# Editing a nanobody against a Bradyrhizobium TetR/AcrR family regulator

The starting design was a 125-residue nanobody (VHH) that set all three CDR loops against a TetR/AcrR family transcriptional regulator C-terminal domain-containing protein from Bradyrhizobium. Every structure and outcome here was predicted by a model, not measured in an assay.

Target: MFRKYRFRDRLEALIRRHLEVFVSDTDLCRLFIAEVRGASDYEGSAIREMNRRYTSVLIRIVKDAVKTGEVRPDVNPKLLRDVLFGAIEHLAWRYVNGRGQLRVAQTARELAAMLAIGICVDG

Starting nanobody: QVQLQESGGGTVQPGGSLKLSCSAAPERIDSIDGMGWFRQAPGQEREFVAGIEFLFGSTYYADSVKGRFTISRDNAMNAVYLQMNSVKAEDTAVYYCAAKDIVLSTFREEEFDYWGQGTQVTVSS

Here is the predicted structure of the unmutated complex.
């Protein structure tokens, strides 16, 4: 029985939404990056709450995918989140500083694919 | 499994106001990543009205309702509302609540897994 959305679709959507928000609100992007790096003055603020919600969604996506057999049960969702934050921060930084365009849809699709199927043929 | 129930439909005069509600049961709404309202007038295709995605709280509106309708979510997470102000005759339709378990800023009909039965809104003099 097929579910409408598989793990890769849900991961791509999450990454795309993250990038969309950073592109549309560069001040929020800077605050988010500062909070992730531990340099933010926002101790329990809206940015920390957004991080919690994001993490909760990612954990749910992974947990559902483990239940369906799409994802191995030994995947560490907090490490996956840290990889995503690092990648998205790096990709968005050039855009935030006024340089170039960020191809949101394509970037989200490619990053989700890379994470979902890995980069090693033998796994 | 998510079951959606609309309420608040009825008859309203042009220029009036009406508030639609949508509640999710039996599961908690936190397994849902977005909700929206669609409507269908007789002989017409179902069309998007308003949507809200739950991760960042962003709201989206069809051009025909911008400035008149407001979608909102109860922080207790059991209800989503559509406040309809300055209603017009063309707002007459069956209004459907819908929910999806994917985080998207688009609100296309095919993204939604769960649908309510619909509630009639009639704008008449």

Numbering is sequential along each chain, not by an antibody scheme. CDR2 surrounded the target's Arg17 with Glu53, Ser58 and Tyr60, while its Leu55 and Phe56 lay against helices. CDR3 reached the target's N-terminal loop, and Asp33 of CDR1 paired with target Arg60. Each step edited the reference, meaning the best design so far.

## Step 1: Positions 53, 54, 56 and 110

The edits were aspartate in place of Glu53, asparagine in place of Phe54, isoleucine in place of Phe56 and proline in place of Glu110. Glu53 had paired with target Arg17, Phe54 had grazed target Arg53, and Phe56 had covered target Arg17, His18, Val21 and Met50. Glu110 had a backbone hydrogen bond to target Lys4.

Predicted affinity was far lower, and the model could not place the nanobody reliably. A shorter acid, lost rings or proline's missing backbone NH could each have contributed.

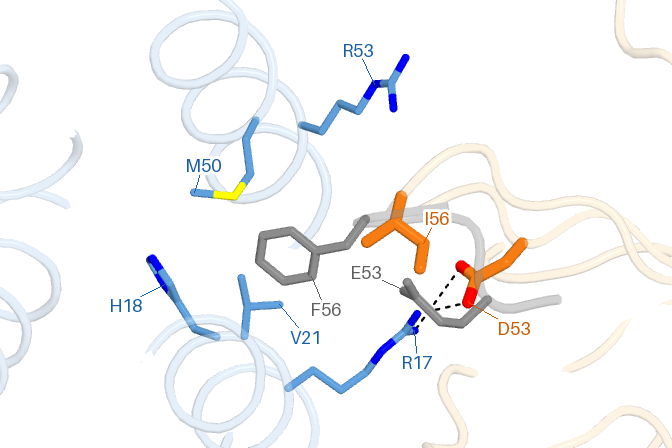
Isoleucine in place of Phe56 and aspartate in place of Glu53 (old side chains gray, new orange), with target Arg17, His18, Val21, Met50 and Arg53 in blue. Each close-up shows one of several predicted models, with close polar atoms joined by dashes; only those that persist from model to model count as bonds in the text.

## Step 2: Tyrosine in place of Ile102

Ile102, in CDR3, had nestled against target Tyr5, Arg10 and Ala13. With tyrosine, the design scored far below the reference. No dependable binding position emerged, perhaps because the ring was too bulky for this spot.

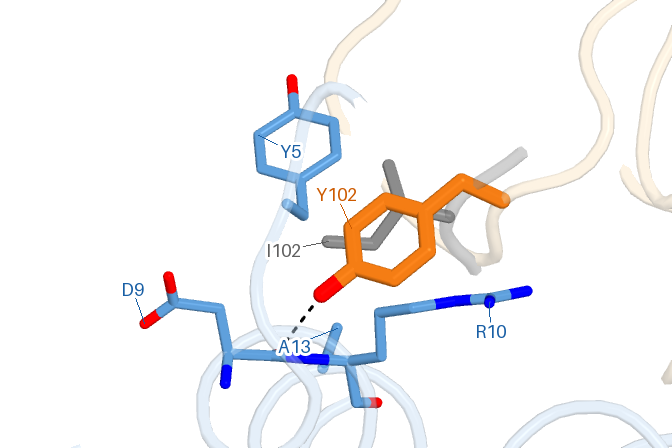
Tyrosine in place of Ile102, with target Tyr5, Asp9, Arg10 and Ala13.

## Step 3: Leucine in place of Ile102

The same isoleucine, lying against target Tyr5, Arg10 and Ala13, became its isomer. This edit was expected to reduce affinity. Leucine kept those partners, and the binder's Ser31 gained a backbone hydrogen bond to target Arg60, so the contacts did not explain the decline. Isoleucine's branching may simply have fitted better.

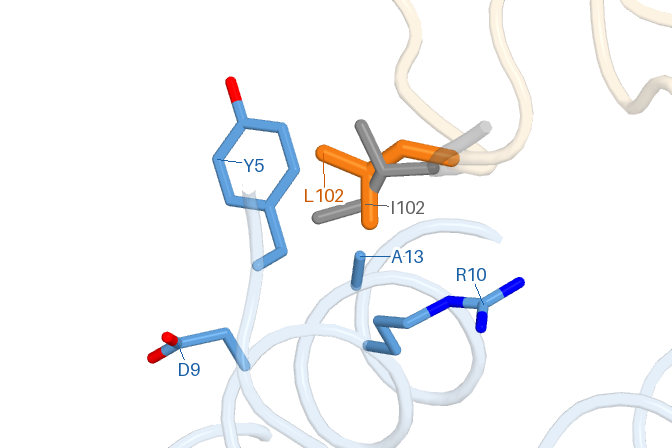
Leucine in place of Ile102, with target Tyr5, Asp9, Arg10 and Ala13.

## Step 4: Positions 30, 53, 55 and 56

This step put histidine in place of Asp30, glycine in place of Glu53, methionine in place of Leu55 and tyrosine in place of Phe56. Asp30 had brushed target Arg60, Leu55 had rested on target Arg53 and Tyr54, and Glu53 and Phe56 had engaged the patch around target Arg17.

The variant was much less likely to bind, by the model, and its placement was uncertain. Losing the Glu53 salt bridge was a plausible cause, though not an isolated one.

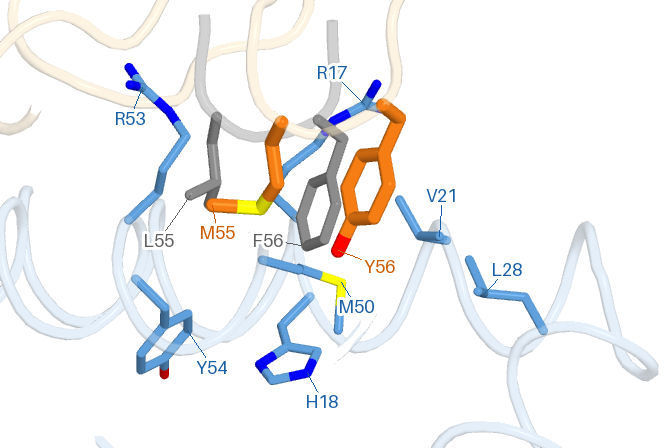
Tyrosine in place of Phe56 and methionine in place of Leu55, with target residues including Arg17, Val21, Met50 and Tyr54.

## Step 5: Positions 54, 55, 58 and 110

Here came tyrosine in place of Phe54, isoleucine in place of both Leu55 and Ser58, and aspartate in place of Glu110. Phe54 had skimmed target Arg53, Leu55 had contacted target Arg53 and Tyr54, and Ser58 and Glu110 had hydrogen-bonded to target Arg17 and Lys4, respectively.

Predicted affinity was about the same, and the reference stood. The new tyrosine and Ile55 reached target Val57, and Ile58 met target Val21, but Ser58's and Tyr60's hydrogen bonds to target Arg17 disappeared. Added hydrophobic contact may have balanced the polar losses.

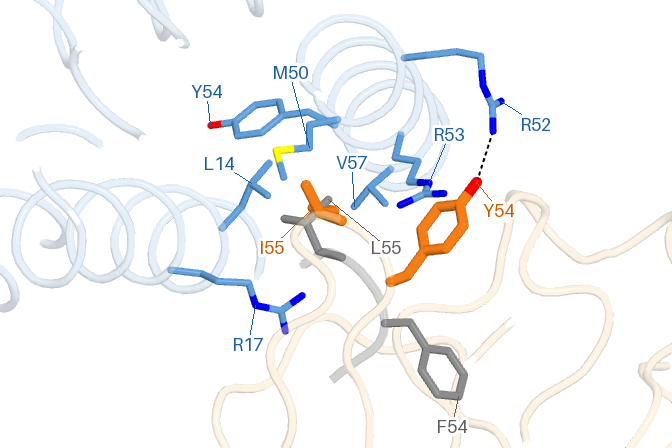
Isoleucine in place of Leu55 and tyrosine in place of Phe54, with target residues including Arg53, Tyr54 and Val57.

## Step 6: Arginine in place of Lys100

Lys100, in CDR3, had no lasting contact with the target. Arginine made a better predicted binder and was carried forward. It held no target residue either, but its neighbor Asp101 gained a salt bridge with target Arg10, suggesting an indirect effect through loop shape.

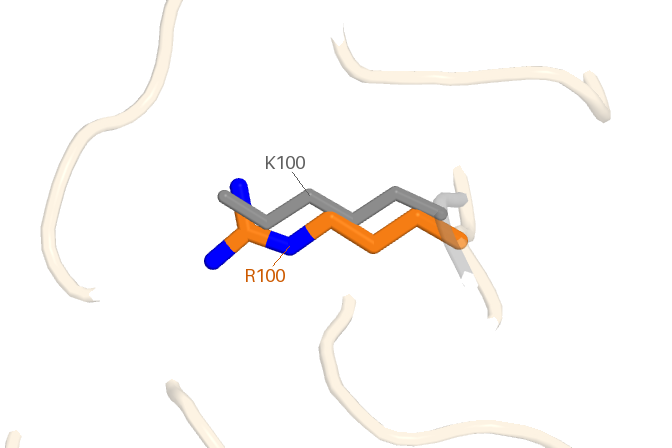
Arginine in place of Lys100, with no target residue near enough to draw.

## Step 7: Tyrosine in place of Phe112

Phe112, in CDR3, had only grazed target Lys4. Adding a hydroxyl was expected to reduce affinity sharply. Tyr112 made no stable target contact, Asp101 lost its backbone hydrogen bond to target Arg10, and Val103 and Ser105 no longer pressed against target Arg17. The phenylalanine may have been supporting the fold of CDR3.

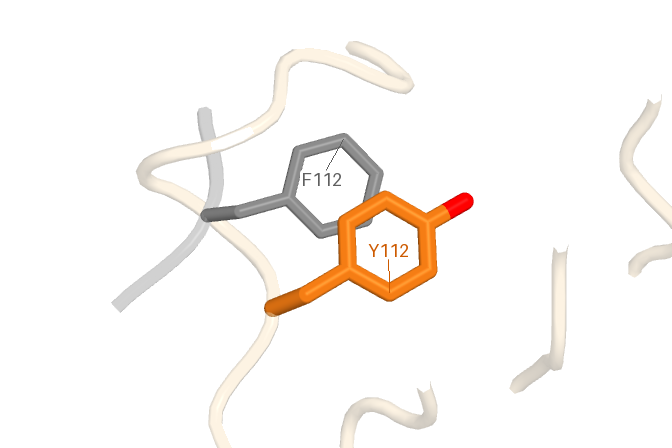
Tyrosine in place of Phe112, with no target residue in drawing range.

## Step 8: Positions 30, 31, 105 and 111

The edits were glutamate in place of Asp30, lysine in place of Ser31, glycine in place of Ser105 and aspartate in place of Glu111. Asp30 and Ser31 had bordered target Arg60, Ser105 had contacted target Arg17 and Glu20, and Glu111 had brushed target Lys4 and Tyr5.

The design scored far below the reference. The nanobody shifted, and although Asp111 hydrogen-bonded to target Tyr5, Gly105 held nothing and Asp33 lost its salt bridge with target Arg60. A positive charge beside that arginine, or a looser CDR3, could have been responsible.

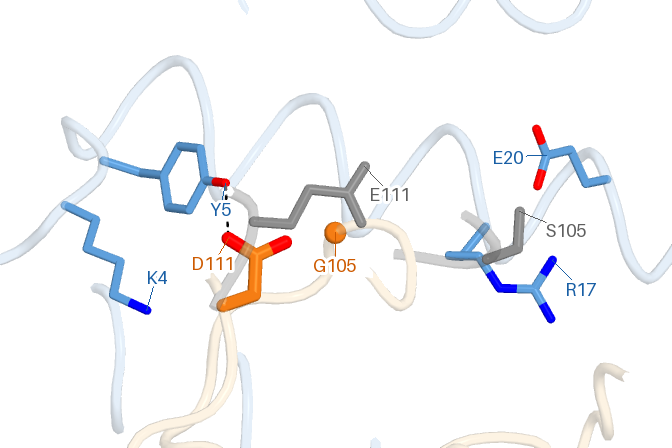
Aspartate in place of Glu111 and glycine in place of Ser105, with target Lys4, Tyr5, Arg17 and Glu20.

## Step 9: Glycine in place of Asp33

Asp33 had formed a salt bridge with target Arg60. Predicted affinity was lower with glycine, which made no lasting contact. The binder's Asp30 picked up target Arg52, but CDR3 lost polar links to target Lys4, Arg10 and Glu20. The aspartate probably helped align the wider interface.

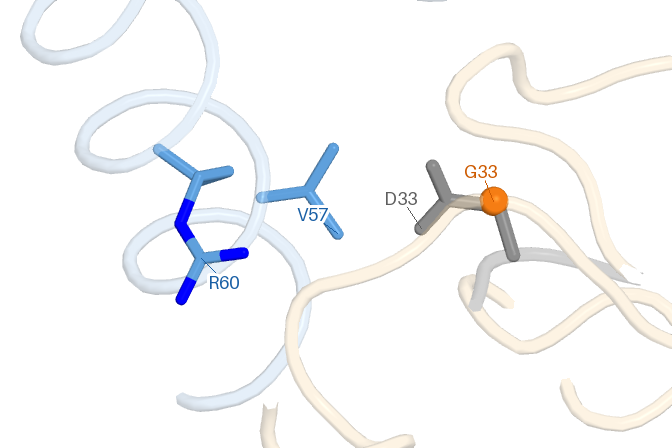
Glycine in place of Asp33, with target Val57 and Arg60.

## Step 10: Aspartate in place of Glu111

Glu111, in CDR3, had lightly touched target Lys4 and Tyr5. The shorter acid scored about level with the reference and was not kept. It formed a salt bridge with that lysine and a hydrogen bond to the tyrosine, gains perhaps offset by the cost of shedding water.

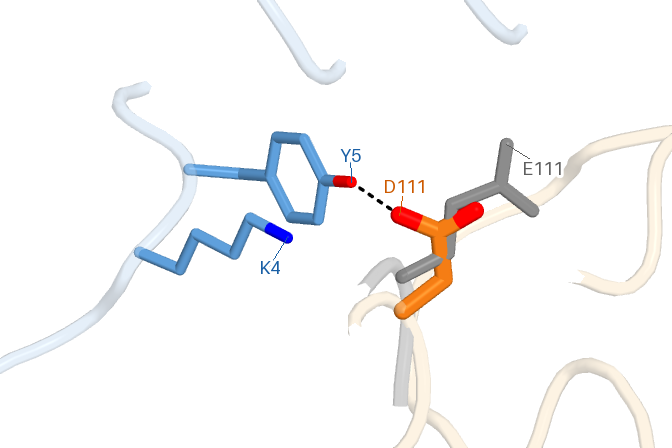
Aspartate in place of Glu111, with target Lys4 and Tyr5.

## Step 11: Positions 53, 101, 105 and 111

This step put aspartate in place of Glu53, serine in place of Asp101, and arginine in place of both Ser105 and Glu111. Glu53 had paired with target Arg17, and Asp101 with target Arg3 and Arg10. Ser105 had contacted target Arg17 and Glu20, while Glu111 had skimmed target Lys4 and Tyr5.

The result was a much poorer predicted binder, with no trustworthy docked arrangement. Removing acids and adding arginines probably suited this basic surface badly.

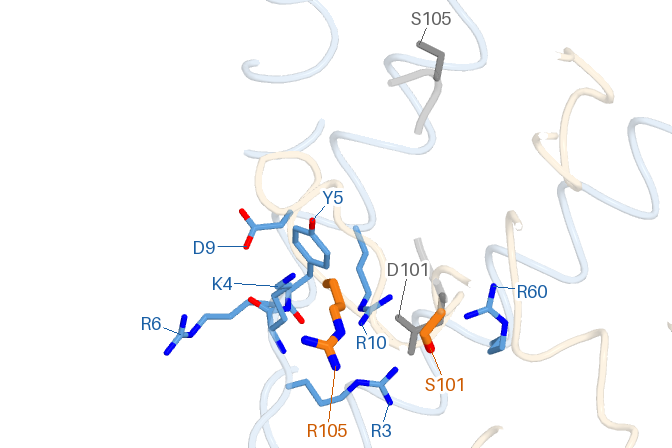
Serine in place of Asp101 and arginine in place of Ser105, laid onto the earlier design's pose, with target residues including Arg3, Lys4, Tyr5 and Arg10.

## Step 12: Tyrosine in place of Asp101

Asp101, in CDR3, had salt bridges with target Arg3 and Arg10 and a backbone hydrogen bond to the latter. Tyrosine was expected to enhance affinity, and this design became the reference. Tyr101 lay against target Arg3 and kept the backbone bond, while the binder's Asp33 took over the pairing with target Arg10. Aromatic rings sit well against arginine, which may explain the gain.

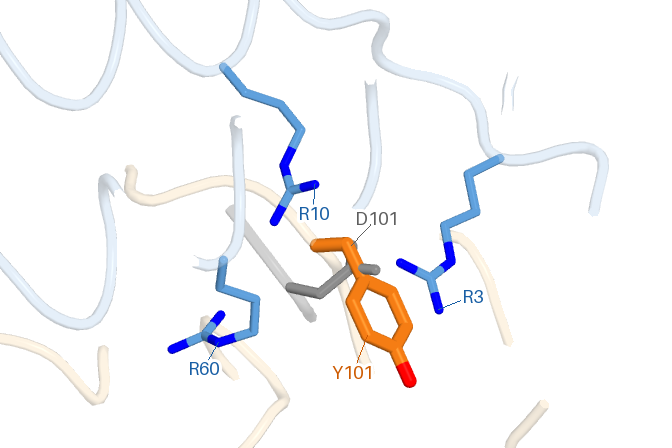
Tyrosine in place of Asp101, with target Arg3, Arg10 and Arg60.

## Step 13: Aspartate in place of Ser31

Ser31, in CDR1, had a backbone hydrogen bond to target Arg60. Predicted affinity hardly moved, so serine stayed. Aspartate kept the bond and leaned on the arginine without forming a salt bridge, so its charge apparently added little.

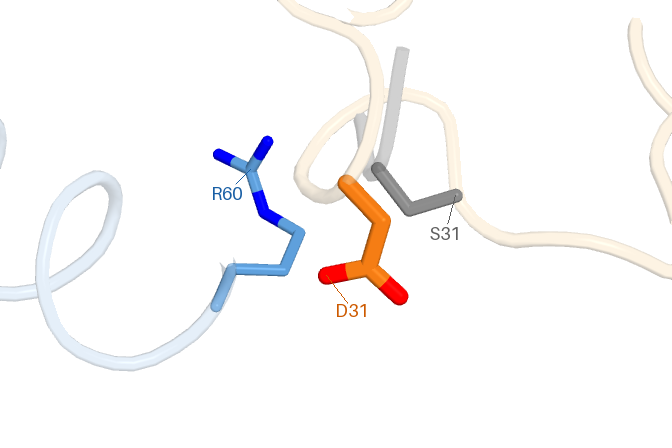
Aspartate in place of Ser31, with target Arg60.

## Step 14: Serine in place of Arg28

Arg28, in CDR1, had no persistent target contact. The variant was about as likely to bind, by the model, and was set aside. Serine found no partner either, consistent with a position outside the interface.

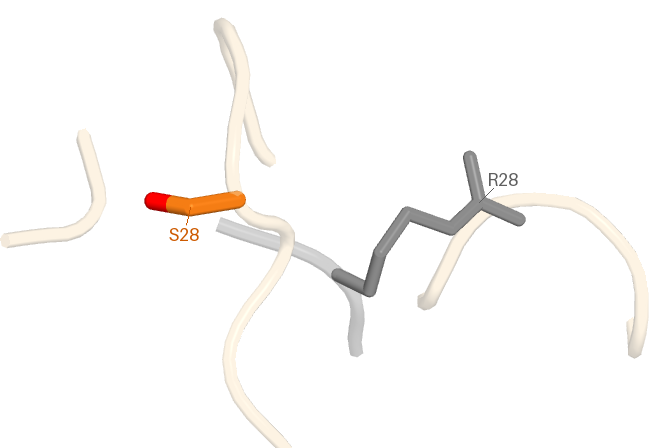
Serine in place of Arg28, with the old binder laid onto the new pose and no target residue close enough to draw.

## Step 15: Phenylalanine in place of Ile102

Ile102 still sat against target Tyr5, Arg10 and Ala13. Predicted affinity was far lower with phenylalanine. The ring missed the alanine, and the binder's Asp33 and Tyr101 lost their polar links to target Arg10. Together with the tyrosine and leucine results, this suggested a recess closely matched to isoleucine.

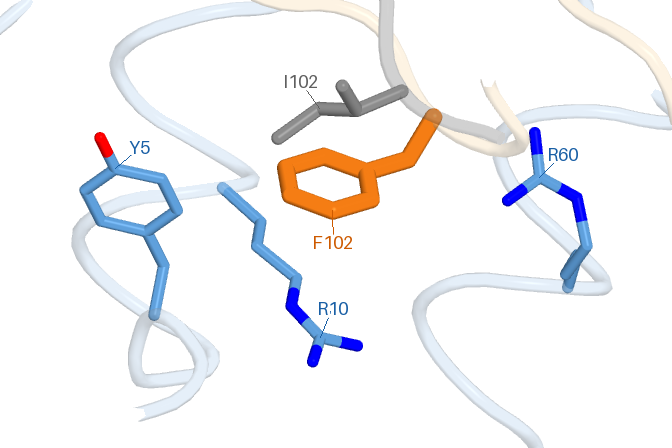
Phenylalanine in place of Ile102, with the old binder laid onto the new pose, beside target Tyr5, Arg10 and Arg60.

## Step 16: Positions 28, 29, 101 and 114

The edits were serine in place of Arg28, tryptophan in place of Ile29, and asparagine in place of both Tyr101 and Tyr114. The CDR1 pair had no stable target contacts. Tyr101 had engaged target Arg3 and Arg10, and Tyr114 had grazed target Arg3.

This design scored above the reference and replaced it. Target Phe2 now lay against both asparagines and the binder's Val2 and Ser31. Asn101 kept the backbone bond to target Arg10, though Asp33 lost its salt bridge there, and Ser28 and Trp29 held no target residue. Enclosing the phenyl ring probably helped, but no single edit could be credited.

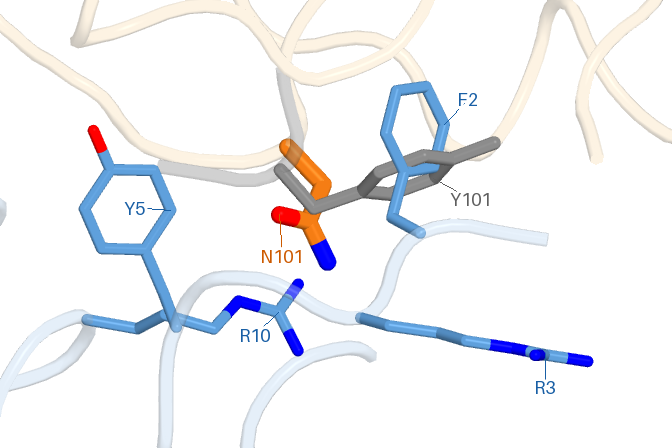
Asparagine in place of Tyr101, with target Phe2, Arg3, Tyr5 and Arg10.

## Step 17: Tyrosine in place of Ser58

Ser58, in CDR2, had hydrogen-bonded to target Arg17. Tyrosine left predicted affinity essentially unchanged and was not adopted. It rested against the arginine instead, seemingly an even trade.

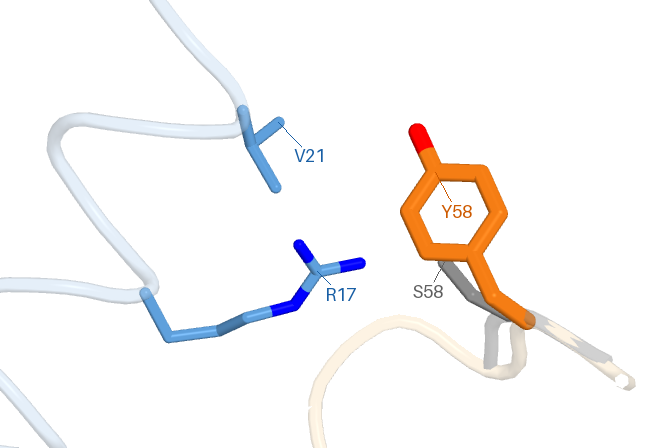
Tyrosine in place of Ser58, with target Arg17 and Val21.

## Step 18: Lysine in place of Ala99

Ala99, in CDR3, had sat against target Phe2. Lysine made a poorer predicted binder. It lost that contact, as did the binder's Val2, Ser31 and Ile32. The long, charged side chain probably crowded the ring out of its niche.

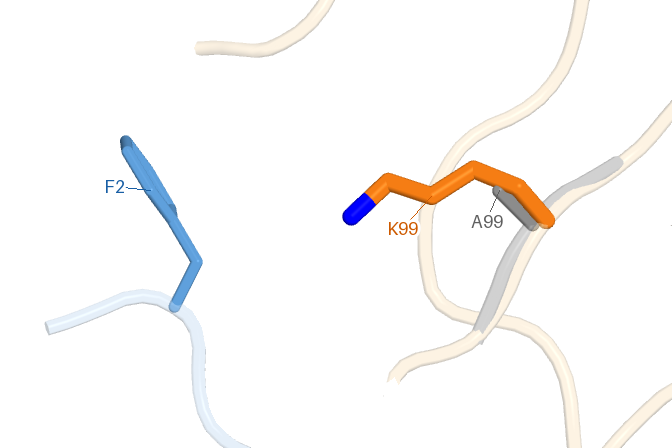
Lysine in place of Ala99, with target Phe2.

## The resulting design

The best design came from step 16 and scored far above the start, with a confidently predicted interface. It carried serine in place of Arg28, tryptophan in place of Ile29, arginine in place of Lys100, and asparagine in place of both Asp101 and Tyr114.

Final nanobody: QVQLQESGGGTVQPGGSLKLSCSAAPESWDSIDGMGWFRQAPGQEREFVAGIEFLFGSTYYADSVKGRFTISRDNAMNAVYLQMNSVKAEDTAVYYCAARNIVLSTFREEEFDNWGQGTQVTVSS

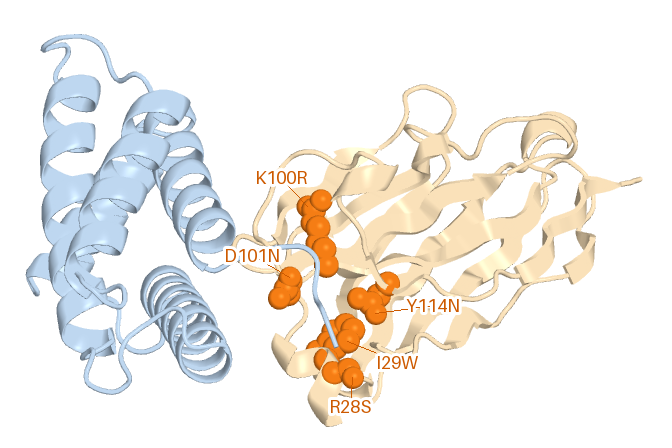
The whole final complex, with the target pale blue, the binder pale orange and side chains that differ from the start as orange spheres.

## What this target wants from a binder

The predictions favored well-placed acids against this arginine-rich surface: Asp33 facing target Arg60 and probably Glu53 facing target Arg17. Beside the latter, the binder's Leu55 and Phe56 supplied hydrophobic contact, although positions 53, 55 and 56 were only edited in groups.

In CDR3, the model preferred isoleucine at 102 against target Tyr5, Arg10 and Ala13, and a small alanine at 99, where Val2, Ser31, Ile32, Asn101 and Asn114 helped enclose target Phe2. Ser105 offered a hydrogen bond to target Glu20. Position 101 needed no charge, keeping its backbone bond to target Arg10 as aspartate, tyrosine or asparagine. The binder's Arg100 and Phe112 were favored despite little direct contact, possibly for shaping the loop, while positions 28, 31, 58 and 111 tolerated the single edits tried.

The predictions argued against rings or leucine at 102, lysine at 99, tyrosine at 112, glycine at 33 and, less certainly, extra positive charge facing the target's basic residues.